Researcher: The target is a transcriptional regulator from Nostocales, possibly only one domain of it, and the binder is a nanobody. Both chains are numbered sequentially.
Target sequence: MAQNIGIEPMHPREFKKIHDTPIYLMHRLSGYPQATITHWLADESSTRYRQPKQHVLNHFGAIHRLLSSI
Starting nanobody: QVQLQESGGGLVQAGGSLRVSCAASGRSSNVLVMAWFRQAPGKEREFLAAMVTARVKEYGDSVRGRFTISRDYAKNSVDLQLDGLRPEDTAVYYCAASDGLFSLNREENYDYWGQGTQVTVSS

Predicted complex (target, then binder):
Amino acid sequence: MAQNIGIEPMHPREFKKIHDTPIYLMHRLSGYPQATITHWLADESSTRYRQPKQHVLNHFGAIHRLLSSI
Amino acid sequence: QVQLQESGGGLVQAGGSLRVSCAASGRSSNVLVMAWFRQAPGKEREFLAAMVTARVKEYGDSVRGRFTISRDYAKNSVDLQLDGLRPEDTAVYYCAASDGLFSLNREENYDYWGQGTQVTVSS
């Protein structure tokens, strides 16, 4: 659920830093393709970088909250 | 589809340390959760530790502070470092894994199980 139910948005880069997870685990947790996640994790000055849309930030925030509550 | 193989069990004196390891193999061996349980003769299976991410770990009350769980995601493996061992830690130690994110300390939430490795702690 992307509505604000007490979930802070989280960039995939921040998620990976906090959880120290490989991209494949981010794929398993989120359902996003590994190639897509790789683009979100590229340096922001790189032509490979793609800025995640708001729903992606909300989604990773939700996954983080879920993991914190189990 | 996922096979778990434990290793590293053995005989150790009280106060000693031992490291048990578990490797996951097969298709879809990139599991979400890896965990350790143990069972002594005549007792129920006991939760020891589980790990999802570096930030998301849980320990059973009886082993908190003595046992340390770690995962090697590249090798699809999980280790449990057993320190300060006591005779009551004698048990078969089981590796478990799950593709779901449910309560980590409940054995019914784990889909895959190893055959176990014996740890024996002498006085």
């Amino acid at each position: 659920m992307a509505q604000n139910i007490g979930i802070e948005p989280m960039h995939p880069r921040e998620f990976k830093k906090i959880h120290d997870t490989p991209i494949y685990l981010m794929h398993r947790l989120s359902g996003y393709p590994q190639a897509t996640i790789t683009h979100w994790l590229a340096d922001e000055s790189s032509t490979r970088y793609r800025q995640p849309k708001q729903h992606v930030l909300n989604h990773f925030g939700a996954i983080h909250r879920l993991l914190s509550s189990i | 589809q996922v096979q778990l193989q434990e290793s590293g069990g053995g005989l150790v004196q009280a106060g000693g340390s031992l490291r048990v390891s578990c490797a996951a193999s097969g298709r879809s061996s990139n599991v979400l959760v890896m965990a350790w349980f143990r069972q002594a003769p005549g007792k129920e299976r006991e939760f020891l530790a589980a790990m999802v991410t570096a930030r998301v770990k849980e320990y059973g009350d009886s082993v908190r502070g003595r046992f340390t769980i770690s995962r090697d995601y590249a090798k699809n493996s999980v280790d449990l470092q057993l320190d300060g061992l006591r005779p009551e830690d004698t048990a078969v130690y089981y590796c478990a894994a799950s593709d779901g994110l449910f309560s980590l300390n409940r054995e019914e939430n784990y889909d895959y199980w190893g055959q176990g490795t014996q740890v024996t702690v002498s006085s």
All structures here are computed, and the binding verdicts come from scoring those predicted interfaces, not from measurements. The first candidate makes one change in CDR1, Asn30→Ile. Asn30 rests against the target's Tyr24, and its backbone hydrogen-bonds to the target's Arg28. What happens?

Modeller: Predicted affinity stays about level, so the starting design remains the running best. Ile30 keeps both contacts. That is reasonable: a backbone hydrogen bond need not depend on the side chain, and a greasy side chain can still rest against an aromatic ring.

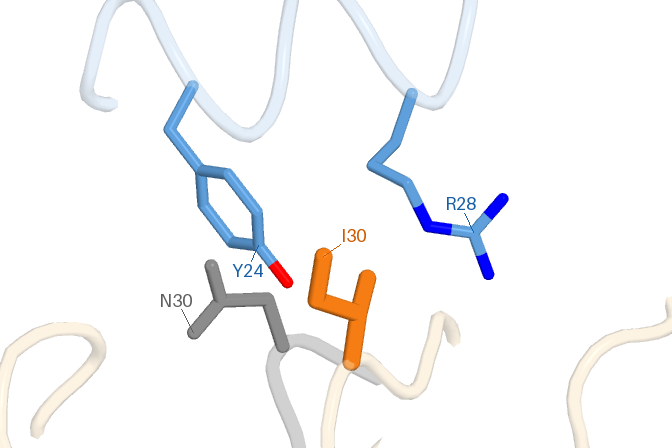
Close-up of Asn30→Ile beside the target's Tyr24 and Arg28, with the old side chain gray, the new one orange and the target's residues blue. These views use one predicted model apiece and draw its polar contacts as dashes; the text follows the consensus of the predictions, so the two can differ.

Researcher: Next is Val31→Ile/Phe102→Leu on the starting design. Val31, in CDR1, only grazes the target's Arg28, and Phe102, in CDR3, has no lasting contact with the target.

Modeller: The modelled interaction is essentially unchanged, and the running best stays put. Ile31 brushes the target's Leu25 instead, and Leu102 still reaches nothing. Elsewhere, Asn30 loses its contact with Tyr24 and Asp99 its salt bridge with Arg28. The contacts don't explain why those losses carry no predicted cost.

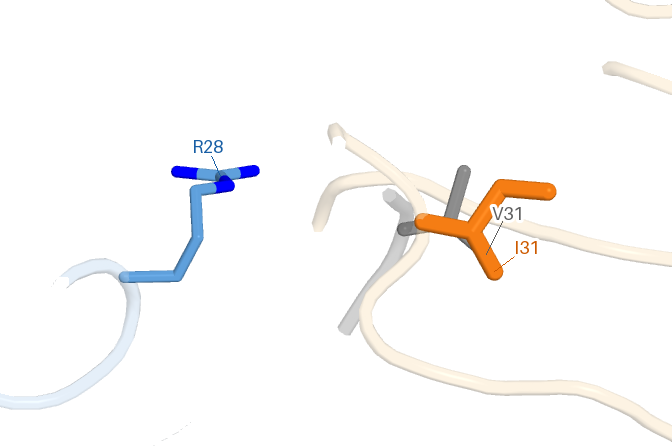
Close-up of Val31→Ile near the target's Arg28.

Researcher: The third candidate combines Leu32→Ile/Val52→Trp/Phe102→Thr. Leu32, in CDR1, sits against the target's Leu29. Val52, in CDR2, lightly meets Leu25, Leu67 and Ile70, and Phe102 is still without a partner.

Modeller: This one is predicted to weaken binding severely, and it is set aside. The model no longer settles on a trustworthy placement for the nanobody, so no new contacts can be read. Trp52 may simply be too bulky for a spot that Val fills, but three changes arrive together and none can be blamed for certain.

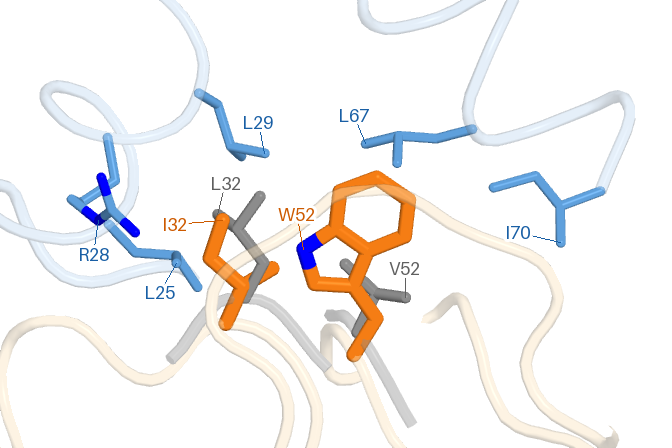
Close-up of Val52→Trp and Leu32→Ile, with the target's Leu25, Arg28, Leu29, Leu67 and Ile70.

Researcher: Now a single change in CDR2, Arg55→Lys. Arg55 lies against the target's Ile18 and His19.

Modeller: Predicted affinity barely moves, so the starting design is still the one to beat. Lys55 contacts the same two residues. Both side chains are long and positively charged, which probably makes them interchangeable here.

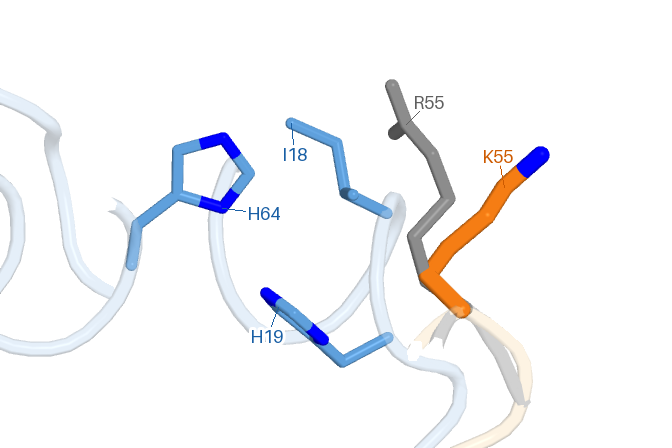
Close-up of Arg55→Lys, with the target's Ile18, His19 and His64.

Researcher: What about Leu32→Ile/Glu58→Gln? Leu32 touches Leu29 on the target, while Glu58, in CDR2, has no lasting contact.

Modeller: Predicted affinity increases, and both changes are carried forward. Ile32 now rests against Arg28 rather than Leu29, and Gln58 still has no firm partner. Position 32 stays greasy and position 58 loses a negative charge, but the contacts don't show which change helps. Leu32→Ile also featured in the candidate with Trp52, so it seems an unlikely cause of that failure.

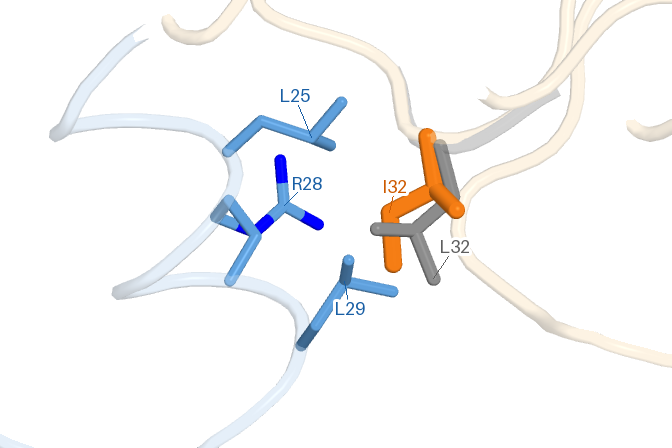
Close-up of Leu32→Ile, with the target's Leu25, Arg28 and Leu29.

Researcher: On that new running best, the next candidate makes Ser29→Thr/Asn30→Glu/Asp99→Ile. Ser29, in CDR1, touches nothing lasting. Asn30 contacts Tyr24 and hydrogen-bonds to Arg28 through its backbone. Asp99, in CDR3, forms a salt bridge with Arg28.

Modeller: The trio is predicted to strengthen binding, and all three changes are kept. Thr29 now meets Tyr24, a contact Glu30 gives up while keeping its backbone bond to Arg28. Ile99 swaps the salt bridge for a backbone hydrogen bond to the same arginine. Glu30 may still offer Arg28 a favorable negative charge nearby, though no salt bridge between them is modelled, and the credit can't be divided.

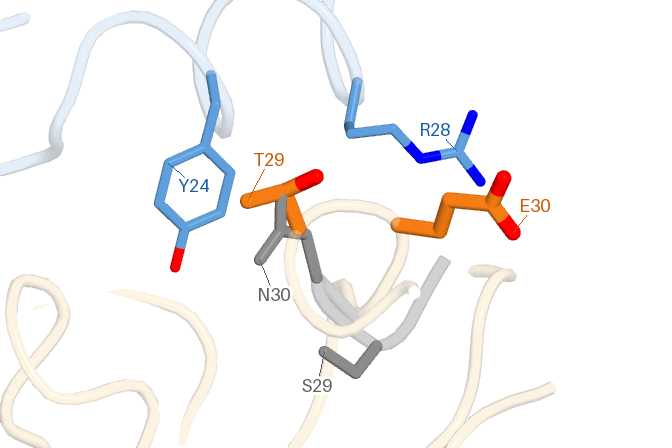
Close-up of Asn30→Glu and Ser29→Thr, with the target's Tyr24 and Arg28.

Researcher: Then Thr53→Ile/Arg55→Asp, both in CDR2. Thr53 hydrogen-bonds to His19 and touches His19 and Thr21, while Arg55 covers Ile18 and His19.

Modeller: The modelled interaction gets much weaker, and the running best is unchanged. No reliable placement emerges, so the new contacts are unknown. Ile53 cannot offer a side-chain hydrogen bond, and Asp55 reverses a charge; either could hurt, and the pair doesn't say which.

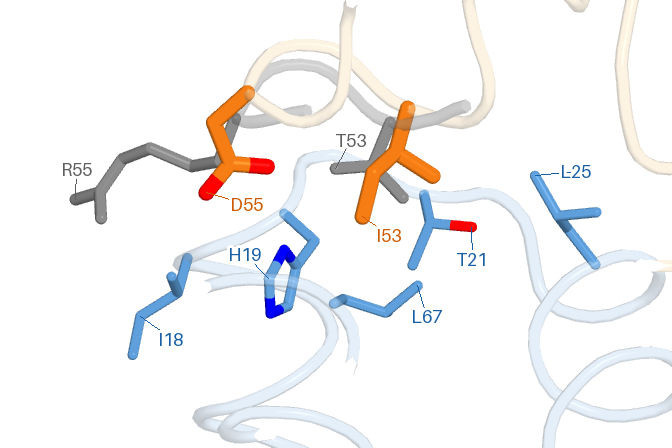
Close-up of Thr53→Ile and Arg55→Asp, with the target's Ile18, His19, Thr21, Leu25 and Leu67.

Researcher: How does Thr29→Arg/Val56→Leu fare? Thr29 touches Tyr24, and Val56, in CDR2, touches Leu67.

Modeller: Predicted affinity decreases, so neither change is kept. Yet Arg29 still meets Tyr24, Leu56 still meets Leu67, and Ala54 even gains a contact with His19. The contact list doesn't account for the drop. One possibility is that Arg29 adds positive charge to a loop that already faces the target's Arg28.

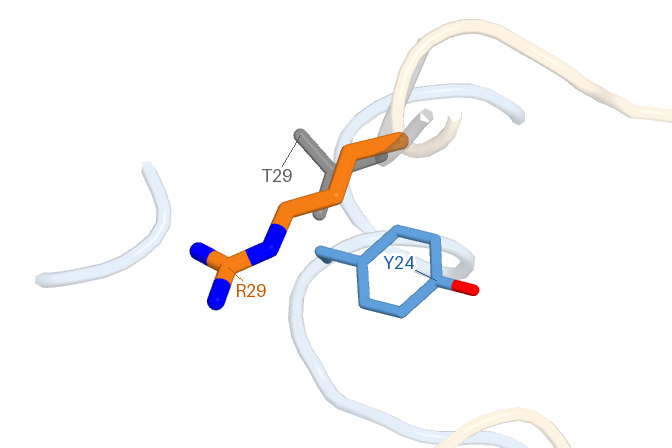
Close-up of Thr29→Arg beside the target's Tyr24.

Researcher: The following candidate is Thr29→Ser/Glu30→Ser/Thr53→Asn. Thr29 contacts Tyr24, Glu30 holds Arg28 through its backbone, and Thr53 bonds to His19 while touching His19 and Thr21.

Modeller: It is predicted to weaken binding by a wide margin, and the running best stands. Most contacts survive: Ser29 meets Tyr24, Ser30 keeps the backbone bond, and Asn53 hydrogen-bonds to both His19 and Thr21 while resting on His19. Losing the negative charge of Glu30 near Arg28 may contribute, but the three changes can't be separated.

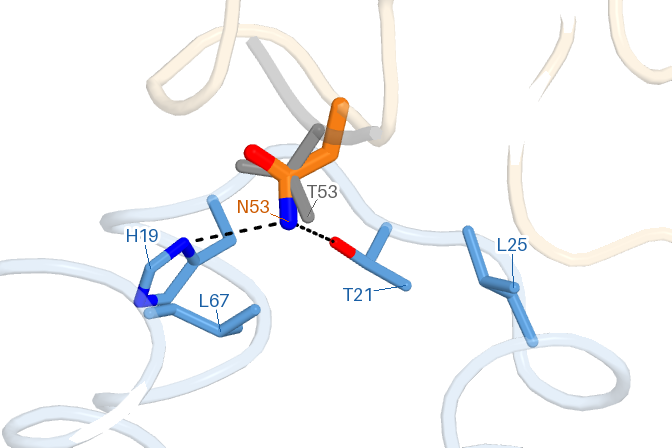
Close-up of Thr53→Asn, with the target's His19, Thr21, Leu25 and Leu67.

Researcher: Staying in CDR1, consider Glu30→Asp/Ile32→Asp. Glu30 has its backbone bond to Arg28, and Ile32 rests against that same arginine.

Modeller: Predicted affinity falls sharply, and both changes are dropped. Asp30 retains the backbone bond and Asp32 forms a salt bridge with Arg28, but Ile99 loses its own backbone bond there. The new salt bridge evidently doesn't make up the difference in the model, perhaps because a charged side chain replaces a greasy one at position 32.

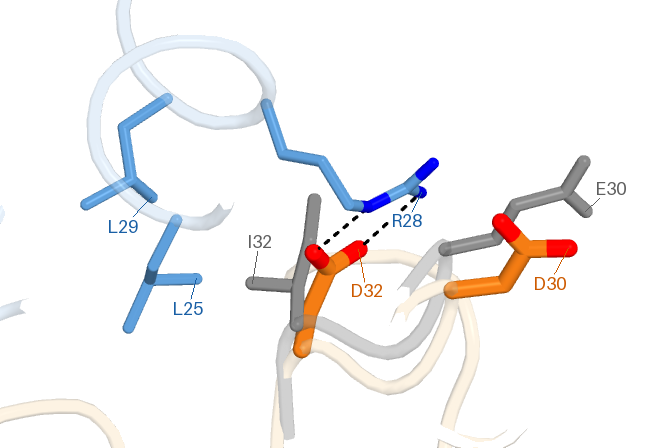
Close-up of Ile32→Asp and Glu30→Asp, with the target's Leu25, Arg28 and Leu29.

Researcher: Next comes Thr53→Gly/Leu104→Arg. Thr53 has its bond to His19 and its contacts with His19 and Thr21. Leu104, in CDR3, sits against Ile70, the target's final residue.

Modeller: The modelled interaction is far weaker, and again the nanobody has no dependable placement. The running best holds. Gly53 has no side chain to reach His19, and Arg104 brings charge to a greasy contact. Both are plausible problems, but they come as a pair.

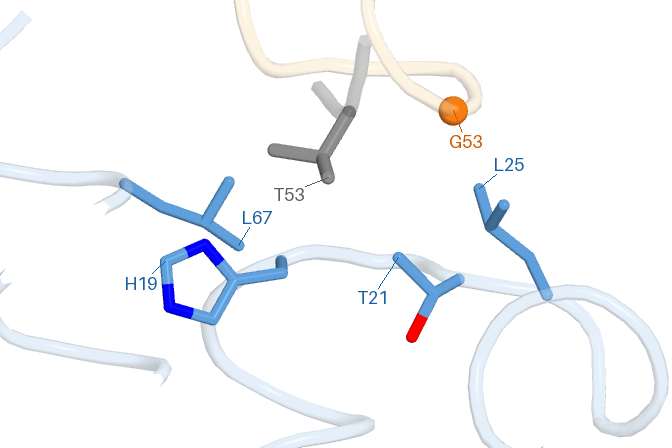
Close-up of Thr53→Gly, with the target's His19, Thr21, Leu25 and Leu67.

Researcher: A single change now, Val56→Ala. Val56 contacts Leu67.

Modeller: This is predicted to strengthen binding, and Ala56 joins the running best. It still meets Leu67, and neighboring Val52 now meets Leu67 too, while Leu101 in CDR3 loses its contact with Ile70. The smaller side chain may leave room for Val52 to approach. Since nothing else changes, the predicted gain belongs to this substitution.

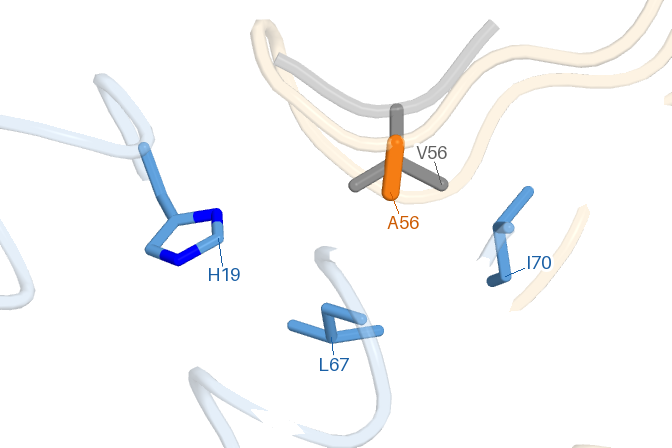
Close-up of Val56→Ala, with the target's His19, Leu67 and Ile70.

Researcher: Another single change is Thr53→Trp, at the residue that bonds to His19 and touches His19 and Thr21.

Modeller: Predicted affinity drops steeply, so Thr53 stays. The model can't place this nanobody with confidence, leaving no contacts to compare. Trp is much larger than Thr, and its bulk probably doesn't suit this position. Here the loss can be pinned on residue 53 alone.

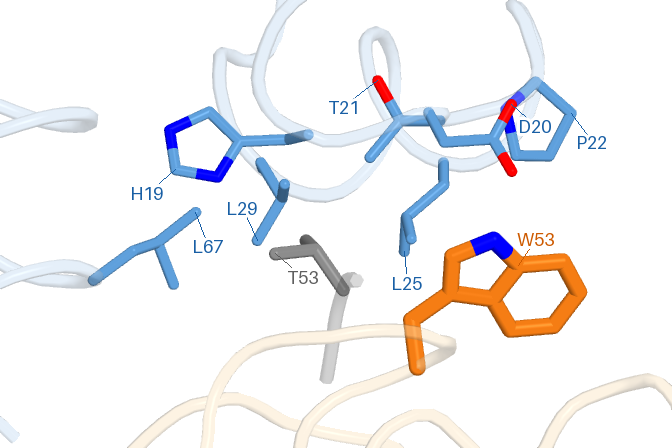
Close-up of Thr53→Trp, with the target's His19, Asp20, Thr21, Pro22, Leu25, Leu29 and Leu67.

Researcher: And Thr29→Phe, where Thr29 touches Tyr24?

Modeller: The prediction is roughly a tie, and the running best keeps Thr29. Phe29 also contacts Tyr24, but Asn76, in the framework, loses its hydrogen bond to that tyrosine. An aromatic contact may be offsetting the lost bond.

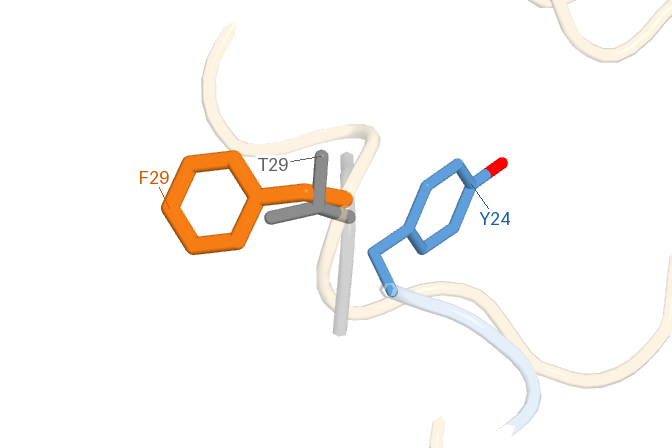
Close-up of Thr29→Phe beside the target's Tyr24.

Researcher: What does Gln58→Trp do? Gln58 just skims Ile70.

Modeller: It is predicted to weaken binding, and Gln58 is retained. Trp58 makes a fuller contact with Ile70, so the contacts alone would suggest the opposite. The large side chain may carry a cost that the contact list doesn't show.

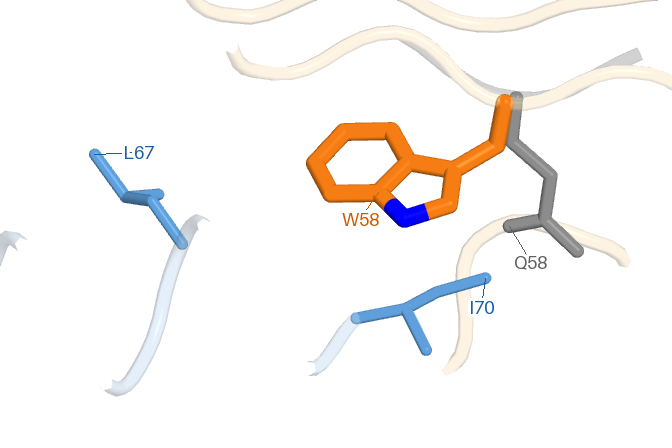
Close-up of Gln58→Trp, with the target's Leu67 and Ile70.

Researcher: Consider Thr29→Ala/Ala56→Thr/Leu104→His. Thr29 touches Tyr24, Ala56 touches Leu67, and Leu104 touches Ile70.

Modeller: Predicted affinity decreases, and none of the three is adopted. Ala29 and His104 keep their partners. Thr56 hydrogen-bonds through its side chain to the backbone of Leu67 and rests on Ile70, and Leu101 gains Leu67. Despite these additions the result is worse; the more polar His104 may suit Ile70 less well than Leu, though the trio hides each share.

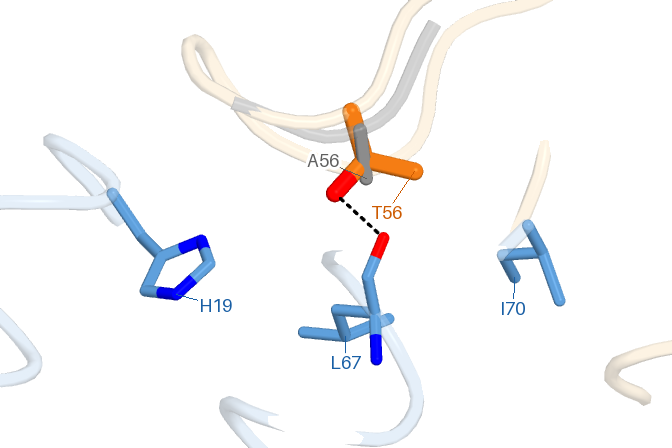
Close-up of Ala56→Thr, with the target's His19, Leu67 and Ile70.

Researcher: And Val31→Leu/Ala56→Ile/Leu104→Glu? Val31 grazes Leu25, Ala56 meets Leu67, and Leu104 meets Ile70.

Modeller: The modelled interaction becomes much weaker, and the running best is untouched. Leu31 still only grazes Leu25. Ile56 spreads over His19, Leu67 and Ile70, Gln58 hydrogen-bonds to the backbone of Ile70, and Leu101 reaches Leu67. Against that, Val52 loses Leu67 and Glu104 loses Ile70. An acidic side chain is a poor match for a greasy one, which may explain part of the drop.

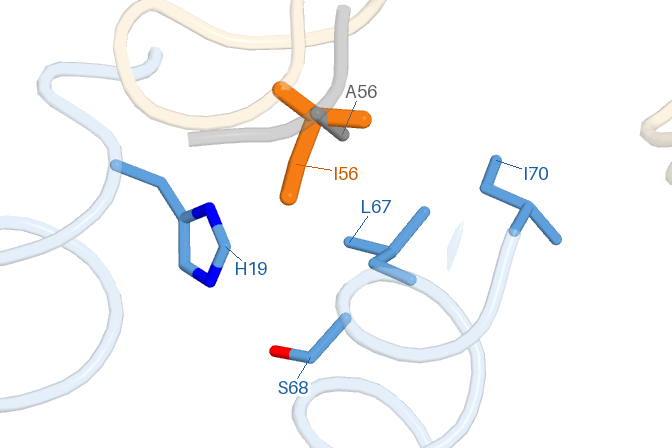
Close-up of Ala56→Ile, with the target's His19, Leu67, Ser68 and Ile70.

Researcher: Which design comes out on top?

Modeller: The one completed by Val56→Ala. It differs from the start by Ser29→Thr, Asn30→Glu, Leu32→Ile, Val56→Ala, Glu58→Gln and Asp99→Ile, and its predicted affinity is far higher than the starting design's.
Final nanobody: QVQLQESGGGLVQAGGSLRVSCAASGRSTEVIVMAWFRQAPGKEREFLAAMVTARAKQYGDSVRGRFTISRDYAKNSVDLQLDGLRPEDTAVYYCAASIGLFSLNREENYDYWGQGTQVTVSS

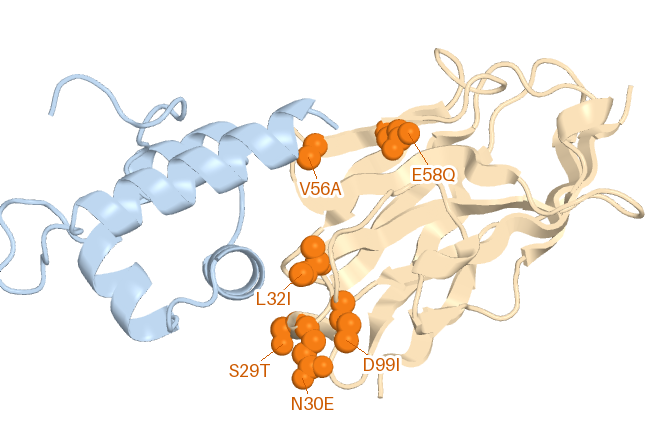
The whole final complex, with the target pale blue, the binder pale orange and the side chains that differ from the start shown as orange spheres.

Researcher: So what does this target want from a binder?

Modeller: The predictions favor a small, polar Thr at position 53, bonded to the target's His19 and touching Thr21. Trp fails there on its own, and Ile, Gly and Asn all appear in candidates that fall far behind. Beside it, position 55 favors a long, positive side chain: Lys matches Arg, while Asp appears only in a failed pair. Ala54 pairs backbone to backbone with His19 and is never varied.

Facing Leu67 and Ile70, position 56 favors small Ala over Val; Leu, Thr and Ile there occur only in losing combinations. Leu suits position 104, since Arg, His and Glu all come in weaker candidates, though never alone. Avoid Trp at 58, and be wary of it at 52.

Around Arg28, the best design uses greasy Ile at 32 and 99 and Glu at 30. Asp32 gains a salt bridge yet belongs to a much weaker pair. The backbone bond from position 30 survives every residue tried there, so it can't by itself explain the differences. Position 29 needs to meet Tyr24, and Thr and Phe do so about equally well; Arg, Ser and Ala keep that contact but sit in losing sets. The framework's Tyr73, against Pro22, Tyr24 and Leu25, and Asn76, bonded to Tyr24, complete the interface and are never changed.

The broader lesson is to match size and charge before counting contacts: several candidates gain contacts and are still predicted to bind less well.